The target was the putative catalytic core domain-containing protein of the NTP pyrophosphohydrolase MazG, from Streptomyces.

Target sequence: MISPEQWSTIRDLVAWLNAENGYSPDEISLRILKLSEEVGEAAQAWIGVRGQNPRKGVTHTTTDVADELCDVIVTAAVALASISDDPEEHLRAKLAKIASRPRTPETVTA

Starting antibody Fv, with each chain numbered sequentially: VH: QVQLQESGPGLVAPSQSLSITCTVSGFSLTDHGVNWVRQPPGKGLEWLGMISYLGSEFYNSALKSRLSISKDNSKSQVFLKMNSLHTDDTARYYCARDEIYVIDYWGQGTTVTVSS VL: DIVLTQSPASLSASVGETVTITCRASGNIFGALAWYQQKQGKSPQLLVYYAKHLADGVPSRFSGSGSGTQYSLKINSLQPDDFGSYYCQHLNYPRTFGGGTKLEIK

Predicted starting complex, target first:
Amino acid sequence: MISPEQWSTIRDLVAWLNAENGYSPDEISLRILKLSEEVGEAAQAWIGVRGQNPRKGVTHTTTDVADELCDVIVTAAVALASISDDPEEHLRAKLAKIASRPRTPETVTA
Amino acid sequence: QVQLQESGPGLVAPSQSLSITCTVSGFSLTDHGVNWVRQPPGKGLEWLGMISYLGSEFYNSALKSRLSISKDNSKSQVFLKMNSLHTDDTARYYCARDEIYVIDYWGQGTTVTVSS
Amino acid sequence: DIVLTQSPASLSASVGETVTITCRASGNIFGALAWYQQKQGKSPQLLVYYAKHLADGVPSRFSGSGSGTQYSLKINSLQPDDFGSYYCQHLNYPRTFGGGTKLEIK
């Protein structure tokens, strides 16, 4: 779970963004759109780990991938806190719901 | 249209408990939190606490031990309870809508007098 | 908890004048500050959110500014309807209000 201290930092970042840019629907859309950029950077880093591009070879480490995945997590948390004044509880409740889902498909016999 | 309306007892004796109901319309309590704010006669505003759209409760640190905020989403009602009243708790009590950390709509307030 | 100190506590001014009210925070609040106007006998009304953004319907003669620990509300060309009390408020939990500034007609 993101710690209370980490959520406090995320709320400070959101306050700063709101003060600089406002929080109009267009601005919120850009905060959400930034997730696509960060996911792309994580994908680029993984492609670099695998050396999929034969002209470039291996260009990234798994540390780079972890850093980009952290950027995805922070970007998502900033976006969530931009549209919710209770993001910590929202995430907690969502994880509890996911944890309660069946993990084994039922076998159906006719 | 967004509206909030407070309903309280008017006059309460010291050492007793205060209960105020905030009835809201024009929005859902599952979408917005609600703040409680009070204002003693001739004095400034004091934030008491709030309940989030998910039911998390946040309180003024100095008053936390005497306050309880709850809600009933289906009735569109938010409740404030304050225990162990003193005459210093005499004030106009407001409920106010939260829009993602910003208080954007206020009720008219209800006056509560704590007196023997 | 963030303590907000407003200055001045009261202010007298004439219609047409420009006034500035200040709000100092006990620690960095990163722009998480709102301003409210309260006319005599009425509920408070939001004027400014996140330091400098005007709420819907607020005249452009109102402006907010500041960052870090220092914030201001400026009212250009005062109108009769602007007299009343003004409060700053820290937006993150736990929330706190400044002590208020009473703006009176001279």

All structures and binding outcomes here were predicted by computation, and none was measured.

## Mutant 1

Heavy-chain S56→Y / light-chain G31→Y was predicted to destabilize the complex severely, so the starting design remained the incumbent. Heavy-chain S56 had hydrogen-bonded to target D86, and light-chain G31 had grazed target A19. The mutant could not be placed reliably on the target. One or both sites may have lacked room for a ring.

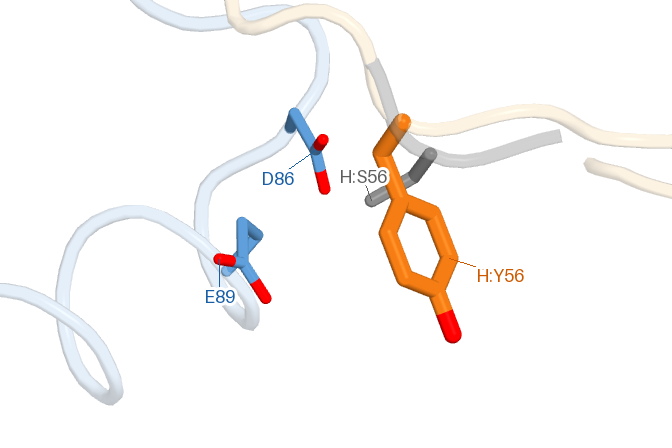
Heavy-chain S56→Y beside target D86 and E89, with the old side chain gray, the new one orange and target residues blue. Here and below, any dashes link polar atoms that lie close in one sampled model; the description keeps to bonds found in a majority of the models.

## Mutant 2

Heavy-chain D98→E / light-chain F30→M left predicted stability about the same and was not kept. The glutamate reached target D85 but still set one negative charge beside another. The methionine lay against target D12 and W16, without the phenylalanine's main-chain hydrogen bond to W16. Heavy-chain Y101 gained a backbone hydrogen bond to target D85.

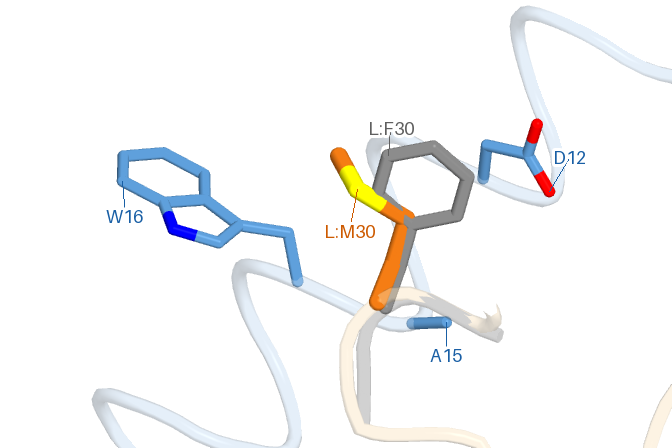
Light-chain F30→M with target D12, A15 and W16.

## Mutant 3

Heavy-chain S52→M with light-chain F30→S/Y50→G was predicted to destabilize the complex greatly. In the incumbent, heavy-chain S52 hydrogen-bonded to target D86, light-chain F30 rested on target D12, and light-chain Y50 covered target A15, N18, A19 and Y23. No dependable binding arrangement emerged. Removing aromatic surface and a hydrogen-bonding hydroxyl could each have contributed.

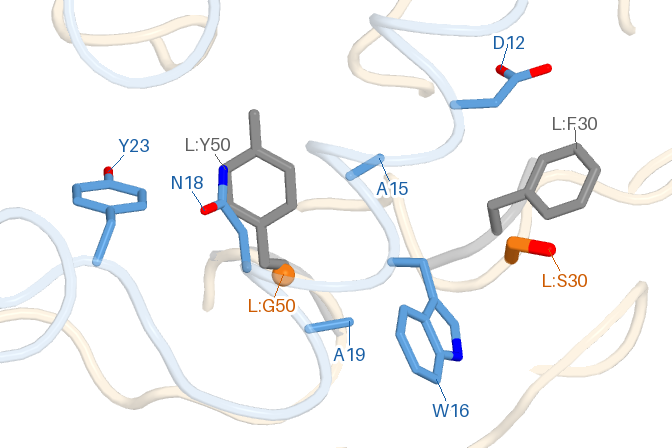
Light-chain F30→S/Y50→G overlaid on the earlier design's pose, near target D12, W16, A19 and Y23.

## Mutant 4

Light-chain H53→K was predicted to destabilize the complex. The histidine had hydrogen-bonded to the backbone of target N18 and A19 and nestled against A19 and G22, whereas lysine only skimmed these residues. A compact ring probably suited this helix end better than a flexible chain. A new hydrogen bond from light-chain N92 to target D12 did not compensate.

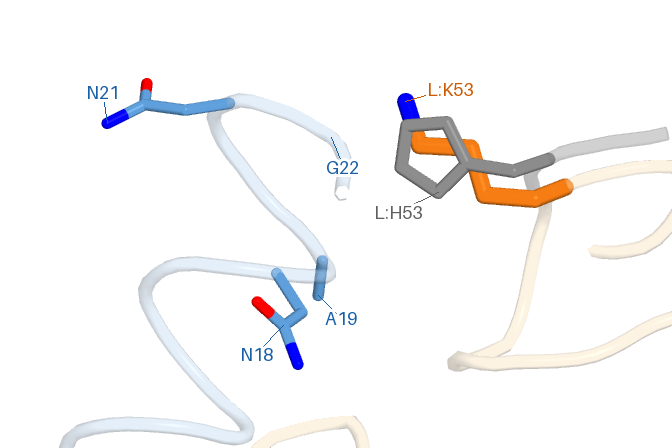
Light-chain H53→K with target N18, A19 and G22.

## Mutant 5

The light-chain framework edit Y49→R made no appreciable difference to predicted stability, and the incumbent stood. The tyrosine had leaned on target Y23, while arginine found no lasting partner, suggesting that this aromatic contact was dispensable.

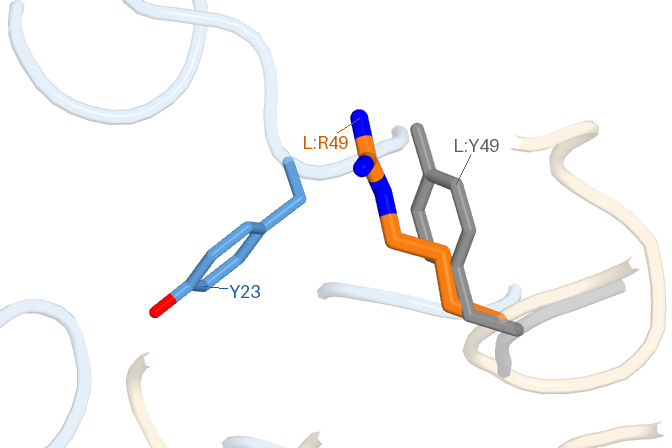
Light-chain Y49→R beside target Y23.

## Mutant 6

Light-chain Y50→R was predicted to destabilize the complex drastically. The tyrosine had spanned target A15, N18, A19 and Y23, and with arginine the antibody had no convincing placement. A helix face bearing small alanines, with an aromatic neighbour, likely favored a flat ring over a charged group that is costly to bury.

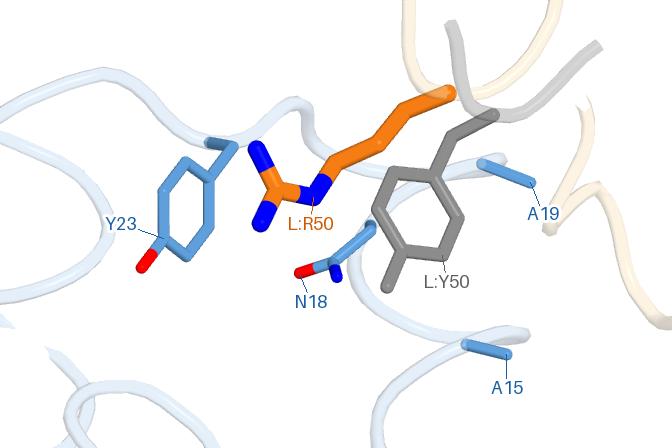
Light-chain Y50→R with target A15, N18, A19 and Y23.

## Mutant 7

Heavy-chain S52→T/F58→R was predicted to stabilize the complex and became the incumbent. Threonine preserved the serine's hydrogen bond and packing with target D86. The phenylalanine had scarcely reached that aspartate, but arginine formed a salt bridge with it. The charge pairing was a plausible source of the gain, although neither edit was tested alone.

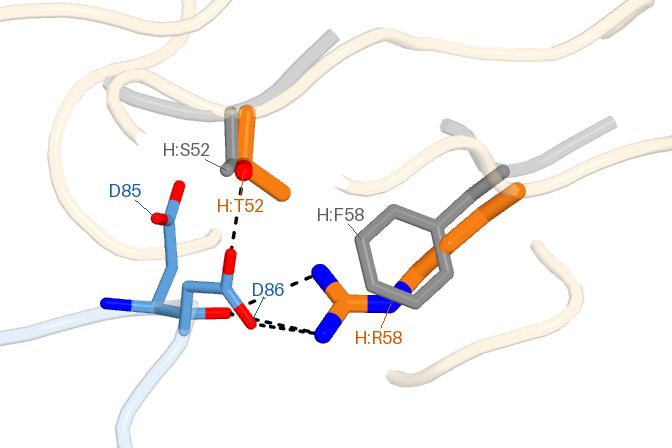
Heavy-chain S52→T/F58→R with target D85 and D86.

## Mutant 8

Heavy-chain L54→K/S56→Q was predicted to destabilize the complex and was dropped. The leucine had fitted against target D86, E89 and H90, and lysine lost the H90 contact. Glutamine touched target D86 and E89 but hydrogen-bonded to E89, where serine had bonded to D86. Adding a positive charge near these acids apparently did not offset the changes.

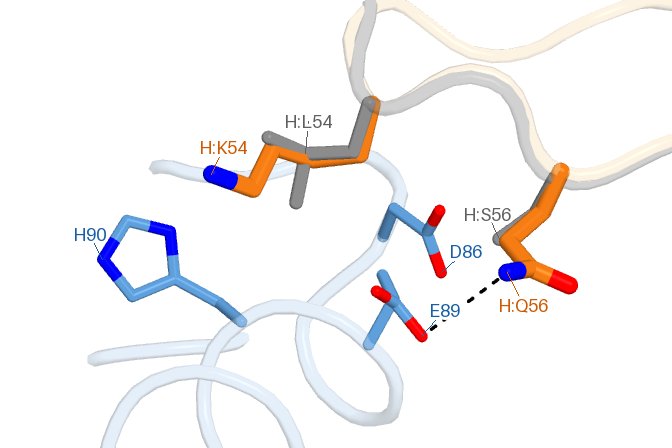
Heavy-chain L54→K/S56→Q with target D86, E89 and H90.

## Mutant 9

For light-chain H53→N, the prediction was a destabilized complex. Asparagine kept the hydrogen bond to the backbone of target N18 but gave up the histidine's bond and packing at target A19. Light-chain K52 gained a salt bridge with target E20, which was not enough. As in mutant 4, the ring's fit at the helix end seemed to matter.

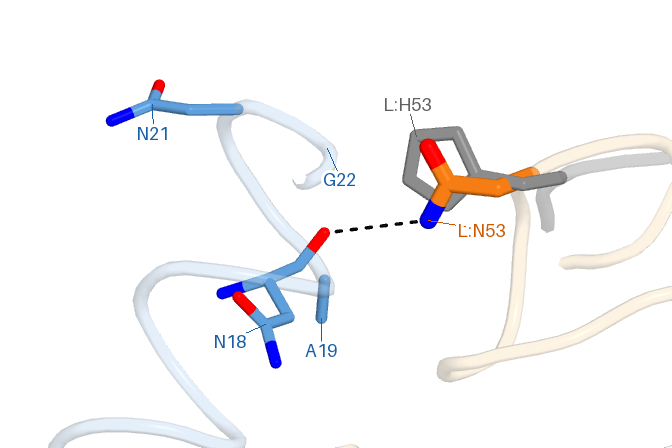
Light-chain H53→N with target N18, A19 and G22.

## Mutant 10

Heavy-chain T52→Y/R58→N with light-chain Y50→L was predicted to destabilize the complex sharply. These edits replaced the hydrogen-bonding threonine and salt-bridging arginine at target D86, along with the ring over target A15, N18, A19 and Y23. The mutant's position on the target was too uncertain to show which loss counted most.

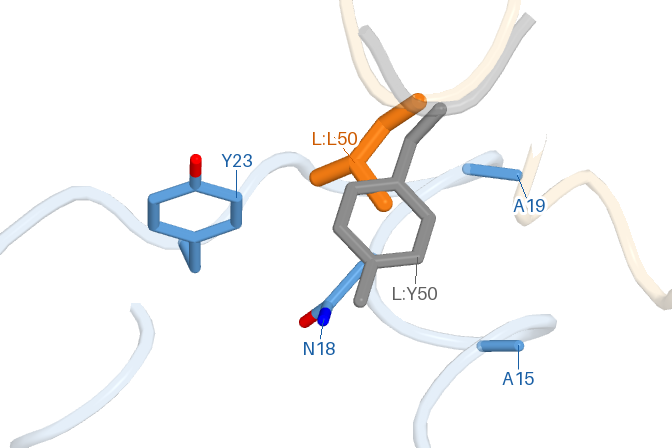
Light-chain Y50→L overlaid on the earlier design's pose, near target A15, N18, A19 and Y23.

## Mutant 11

Heavy-chain I100→Y was predicted to stabilize the complex and was carried forward. Isoleucine had packed only against target I83. Tyrosine lay against target Y23, S82, S84 and D85 and hydrogen-bonded to target N18 and the backbone of A81 and S82. Its own backbone, and that of heavy-chain Y101, also bonded to target D85. The longer reach and polar tip probably outweighed the packing that heavy-chain Y53 lost at target S84 and D86.

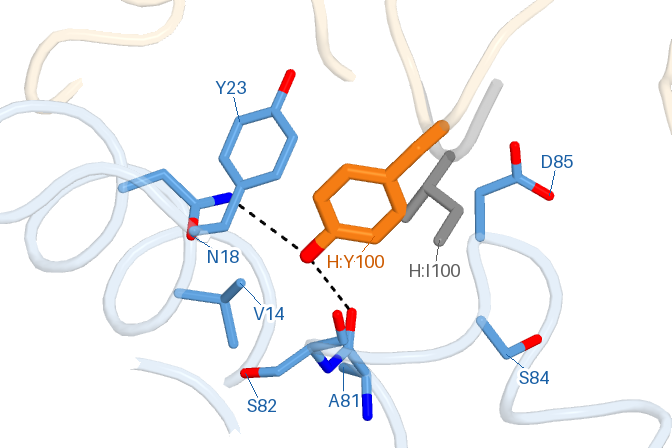
Heavy-chain I100→Y with target N18, Y23, A81, S82, S84 and D85.

## Mutant 12

Heavy-chain D98→L/E99→H/Y100→R was predicted to stabilize the complex further, giving a new incumbent. Leucine packed against target D85, where the aspartate had placed a like charge. Histidine brushed target Y23 and D85, whereas the glutamate had had no steady partner. Arginine retained the Y23 packing and the hydrogen bonds to target S82 and D85, but not the tyrosine's other contacts.

Elsewhere, heavy-chain Y53 regained its packing, heavy-chain R58 lost its salt bridge with target D86, and light-chain K52 lost its hydrogen bond to target A19. Making CDR-H3 less acidic beside an acidic target loop may have explained the gain, but no single edit could be credited.

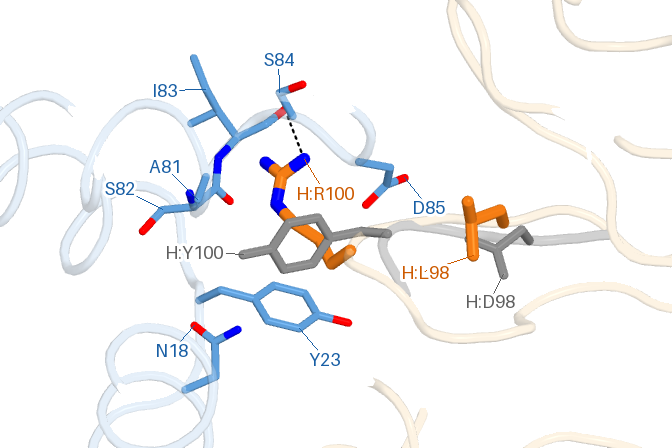
Heavy-chain D98→L/Y100→R with target N18, Y23, S82 and D85.

## Mutant 13

With heavy-chain L54→S/R100→E/V102→E, the complex was predicted to be strongly destabilized. Serine traded the leucine's broad packing for a hydrogen bond to target D86. Heavy-chain E100 still touched target Y23 but no longer bonded to S82 or D85, while heavy-chain E102 turned a faint Y23 contact into a hydrogen bond. Heavy-chain Y101 also let go of target R11 and D85. The added acids may have been repelled by the target's acidic loop.

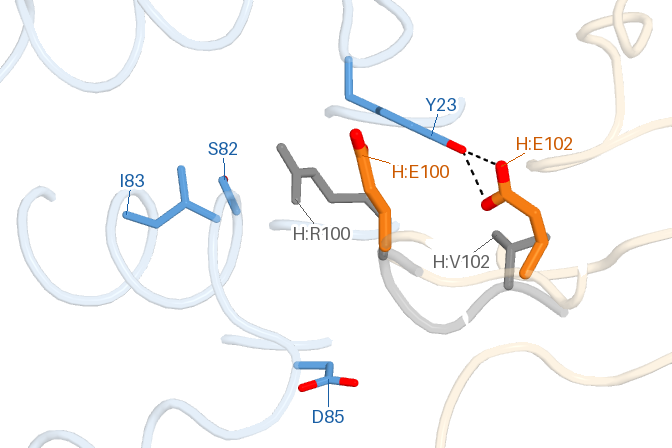
Heavy-chain R100→E/V102→E with target Y23, S82 and D85.

## Mutant 14

Heavy-chain H32→Y/V102→I with light-chain Y93→L was predicted to be roughly neutral and was not adopted. Neither residue at heavy-chain position 32 engaged the target consistently. Isoleucine met target Y23 more fully than valine had, while leucine kept little of the tyrosine's contact with target R11. These effects may have been small or may have cancelled.

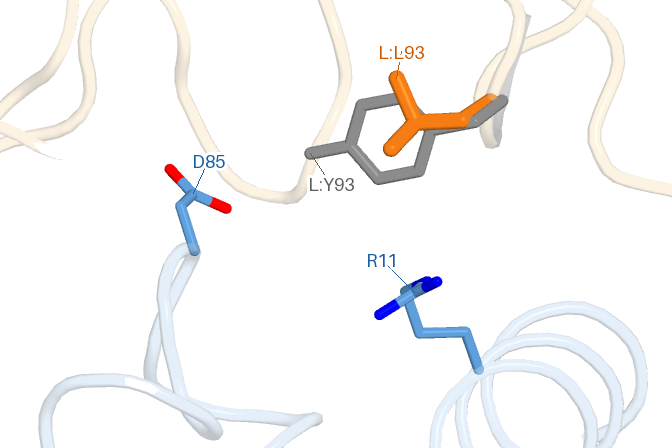
Light-chain Y93→L with target R11 and D85.

## Mutant 15

Heavy-chain V102→I alone left predicted stability essentially unchanged, so valine stayed. The larger side chain again packed against target Y23, but heavy-chain R100 lost its bond to target S82, and light-chain packing at target E20 and G22 fell away. Extra contact at one spot seemed to be offset elsewhere.

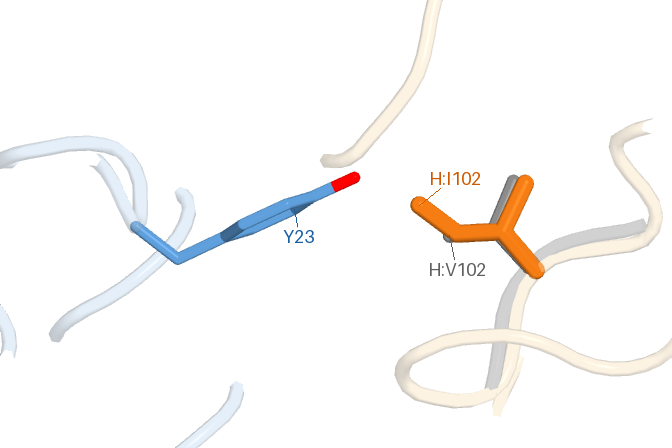
Heavy-chain V102→I beside target Y23.

## Mutant 16

Heavy-chain Y101→N / light-chain Y50→L was predicted to destabilize the complex severely. Asparagine kept the backbone hydrogen bond to target D85 but not the ring's packing against R11 and D85. Leucine reached target N18 and Y23 but lost A15 and A19. Hydrogen bonds from heavy-chain Y53 to target H90 and from light-chain H53 to target N18 also disappeared. Either missing ring, or both, could have been responsible.

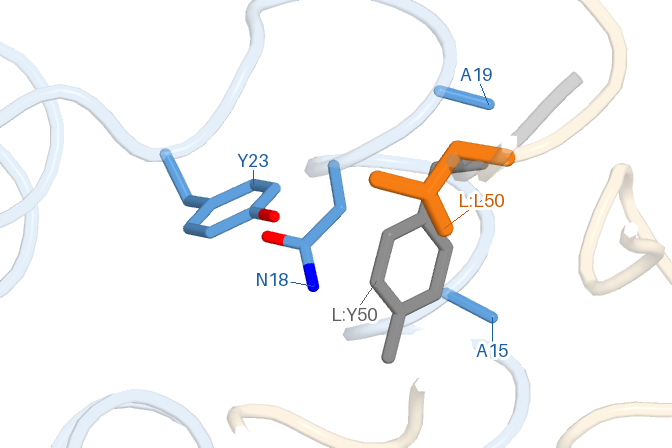
Light-chain Y50→L with target A15, N18, A19 and Y23.

## Mutant 17

Light-chain I29→L was predicted neither to stabilize nor to destabilize the complex noticeably, and was not retained. Both side chains made only glancing contact with target A15, so this conservative swap had little interface to alter.

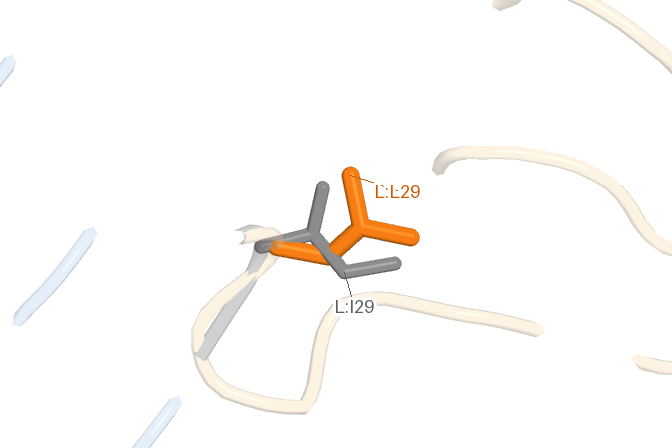
Close-up of light-chain I29→L.

## Mutant 18

Heavy-chain T52→S/Y53→D/R100→I was predicted to destabilize the complex. Serine engaged target D86 just as threonine had. Aspartate gave up the tyrosine's packing and its hydrogen bonds to target S84 and H90, and brought a negative charge near D86. Isoleucine exchanged the arginine's contacts at target Y23 and S82 for packing against I83, and light-chain Y93 came off target R11. The aspartate and isoleucine were the likelier causes, though their effects were not separated.

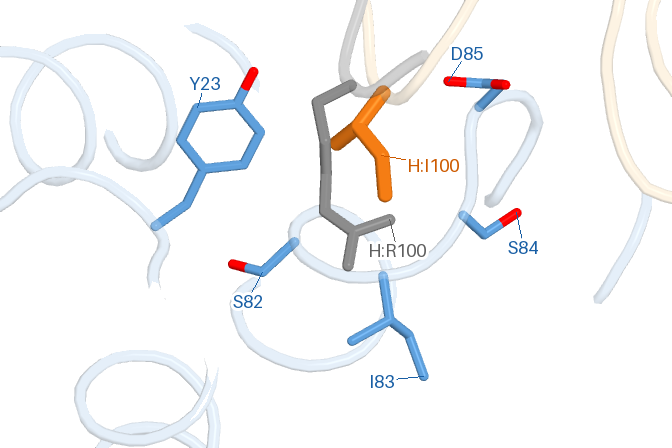
Heavy-chain R100→I with target Y23, S82, I83 and D85.

## Final design

The best design was mutant 12, which carried heavy-chain S52→T/F58→R/D98→L/E99→H/I100→R and an unchanged light chain. Together these edits were predicted to stabilize the complex greatly relative to the start, and the interface was modelled with confidence.

Final sequence: VH: QVQLQESGPGLVAPSQSLSITCTVSGFSLTDHGVNWVRQPPGKGLEWLGMITYLGSERYNSALKSRLSISKDNSKSQVFLKMNSLHTDDTARYYCARLHRYVIDYWGQGTTVTVSS VL: DIVLTQSPASLSASVGETVTITCRASGNIFGALAWYQQKQGKSPQLLVYYAKHLADGVPSRFSGSGSGTQYSLKINSLQPDDFGSYYCQHLNYPRTFGGGTKLEIK

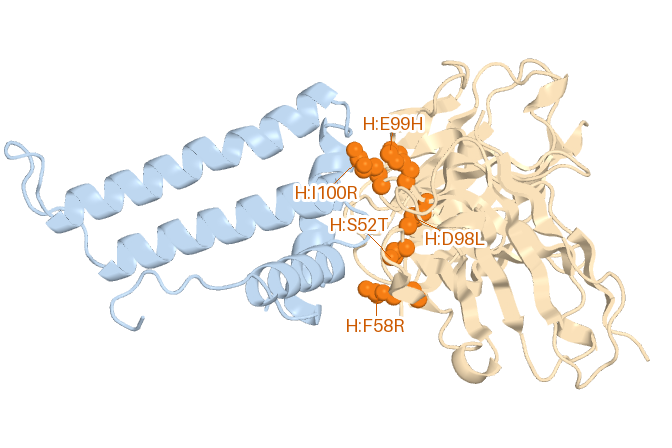
The whole final complex, with the target pale blue, the binder pale orange and side chains that differ from the start as orange spheres.

## What the predictions favored

Along target S82 to H90, the predictions favored hydrogen-bond donors and packing groups without negative charge. Small hydroxyl residues at heavy-chain 52 and 56 served target D86, supported by heavy-chain Y53 and L54. Heavy-chain R58 ended up paired with target E88, though close to the like-charged R11. In CDR-H3, the favored combination had leucine at 98, histidine at 99, tyrosine at 101 and a long, polar-tipped side chain at 100, where tyrosine and arginine each reached target Y23 and the S82 backbone.

Along target D12 to Y23, the predictions favored keeping an aromatic ring at light-chain 50 and histidine at light-chain 53 for the backbone at the helix end. Light-chain 29, 30, 49 and 93 and heavy-chain 32 and 102 tolerated at least one substitution.

The clearest things to avoid were arginine at light-chain 50 and lysine or asparagine at light-chain 53. Combined edits also argued, less directly, against shrinking light-chain Y50 or heavy-chain Y101, adding bulk at heavy-chain 52 or 56 or light-chain 31, and placing acids near target D85 and D86.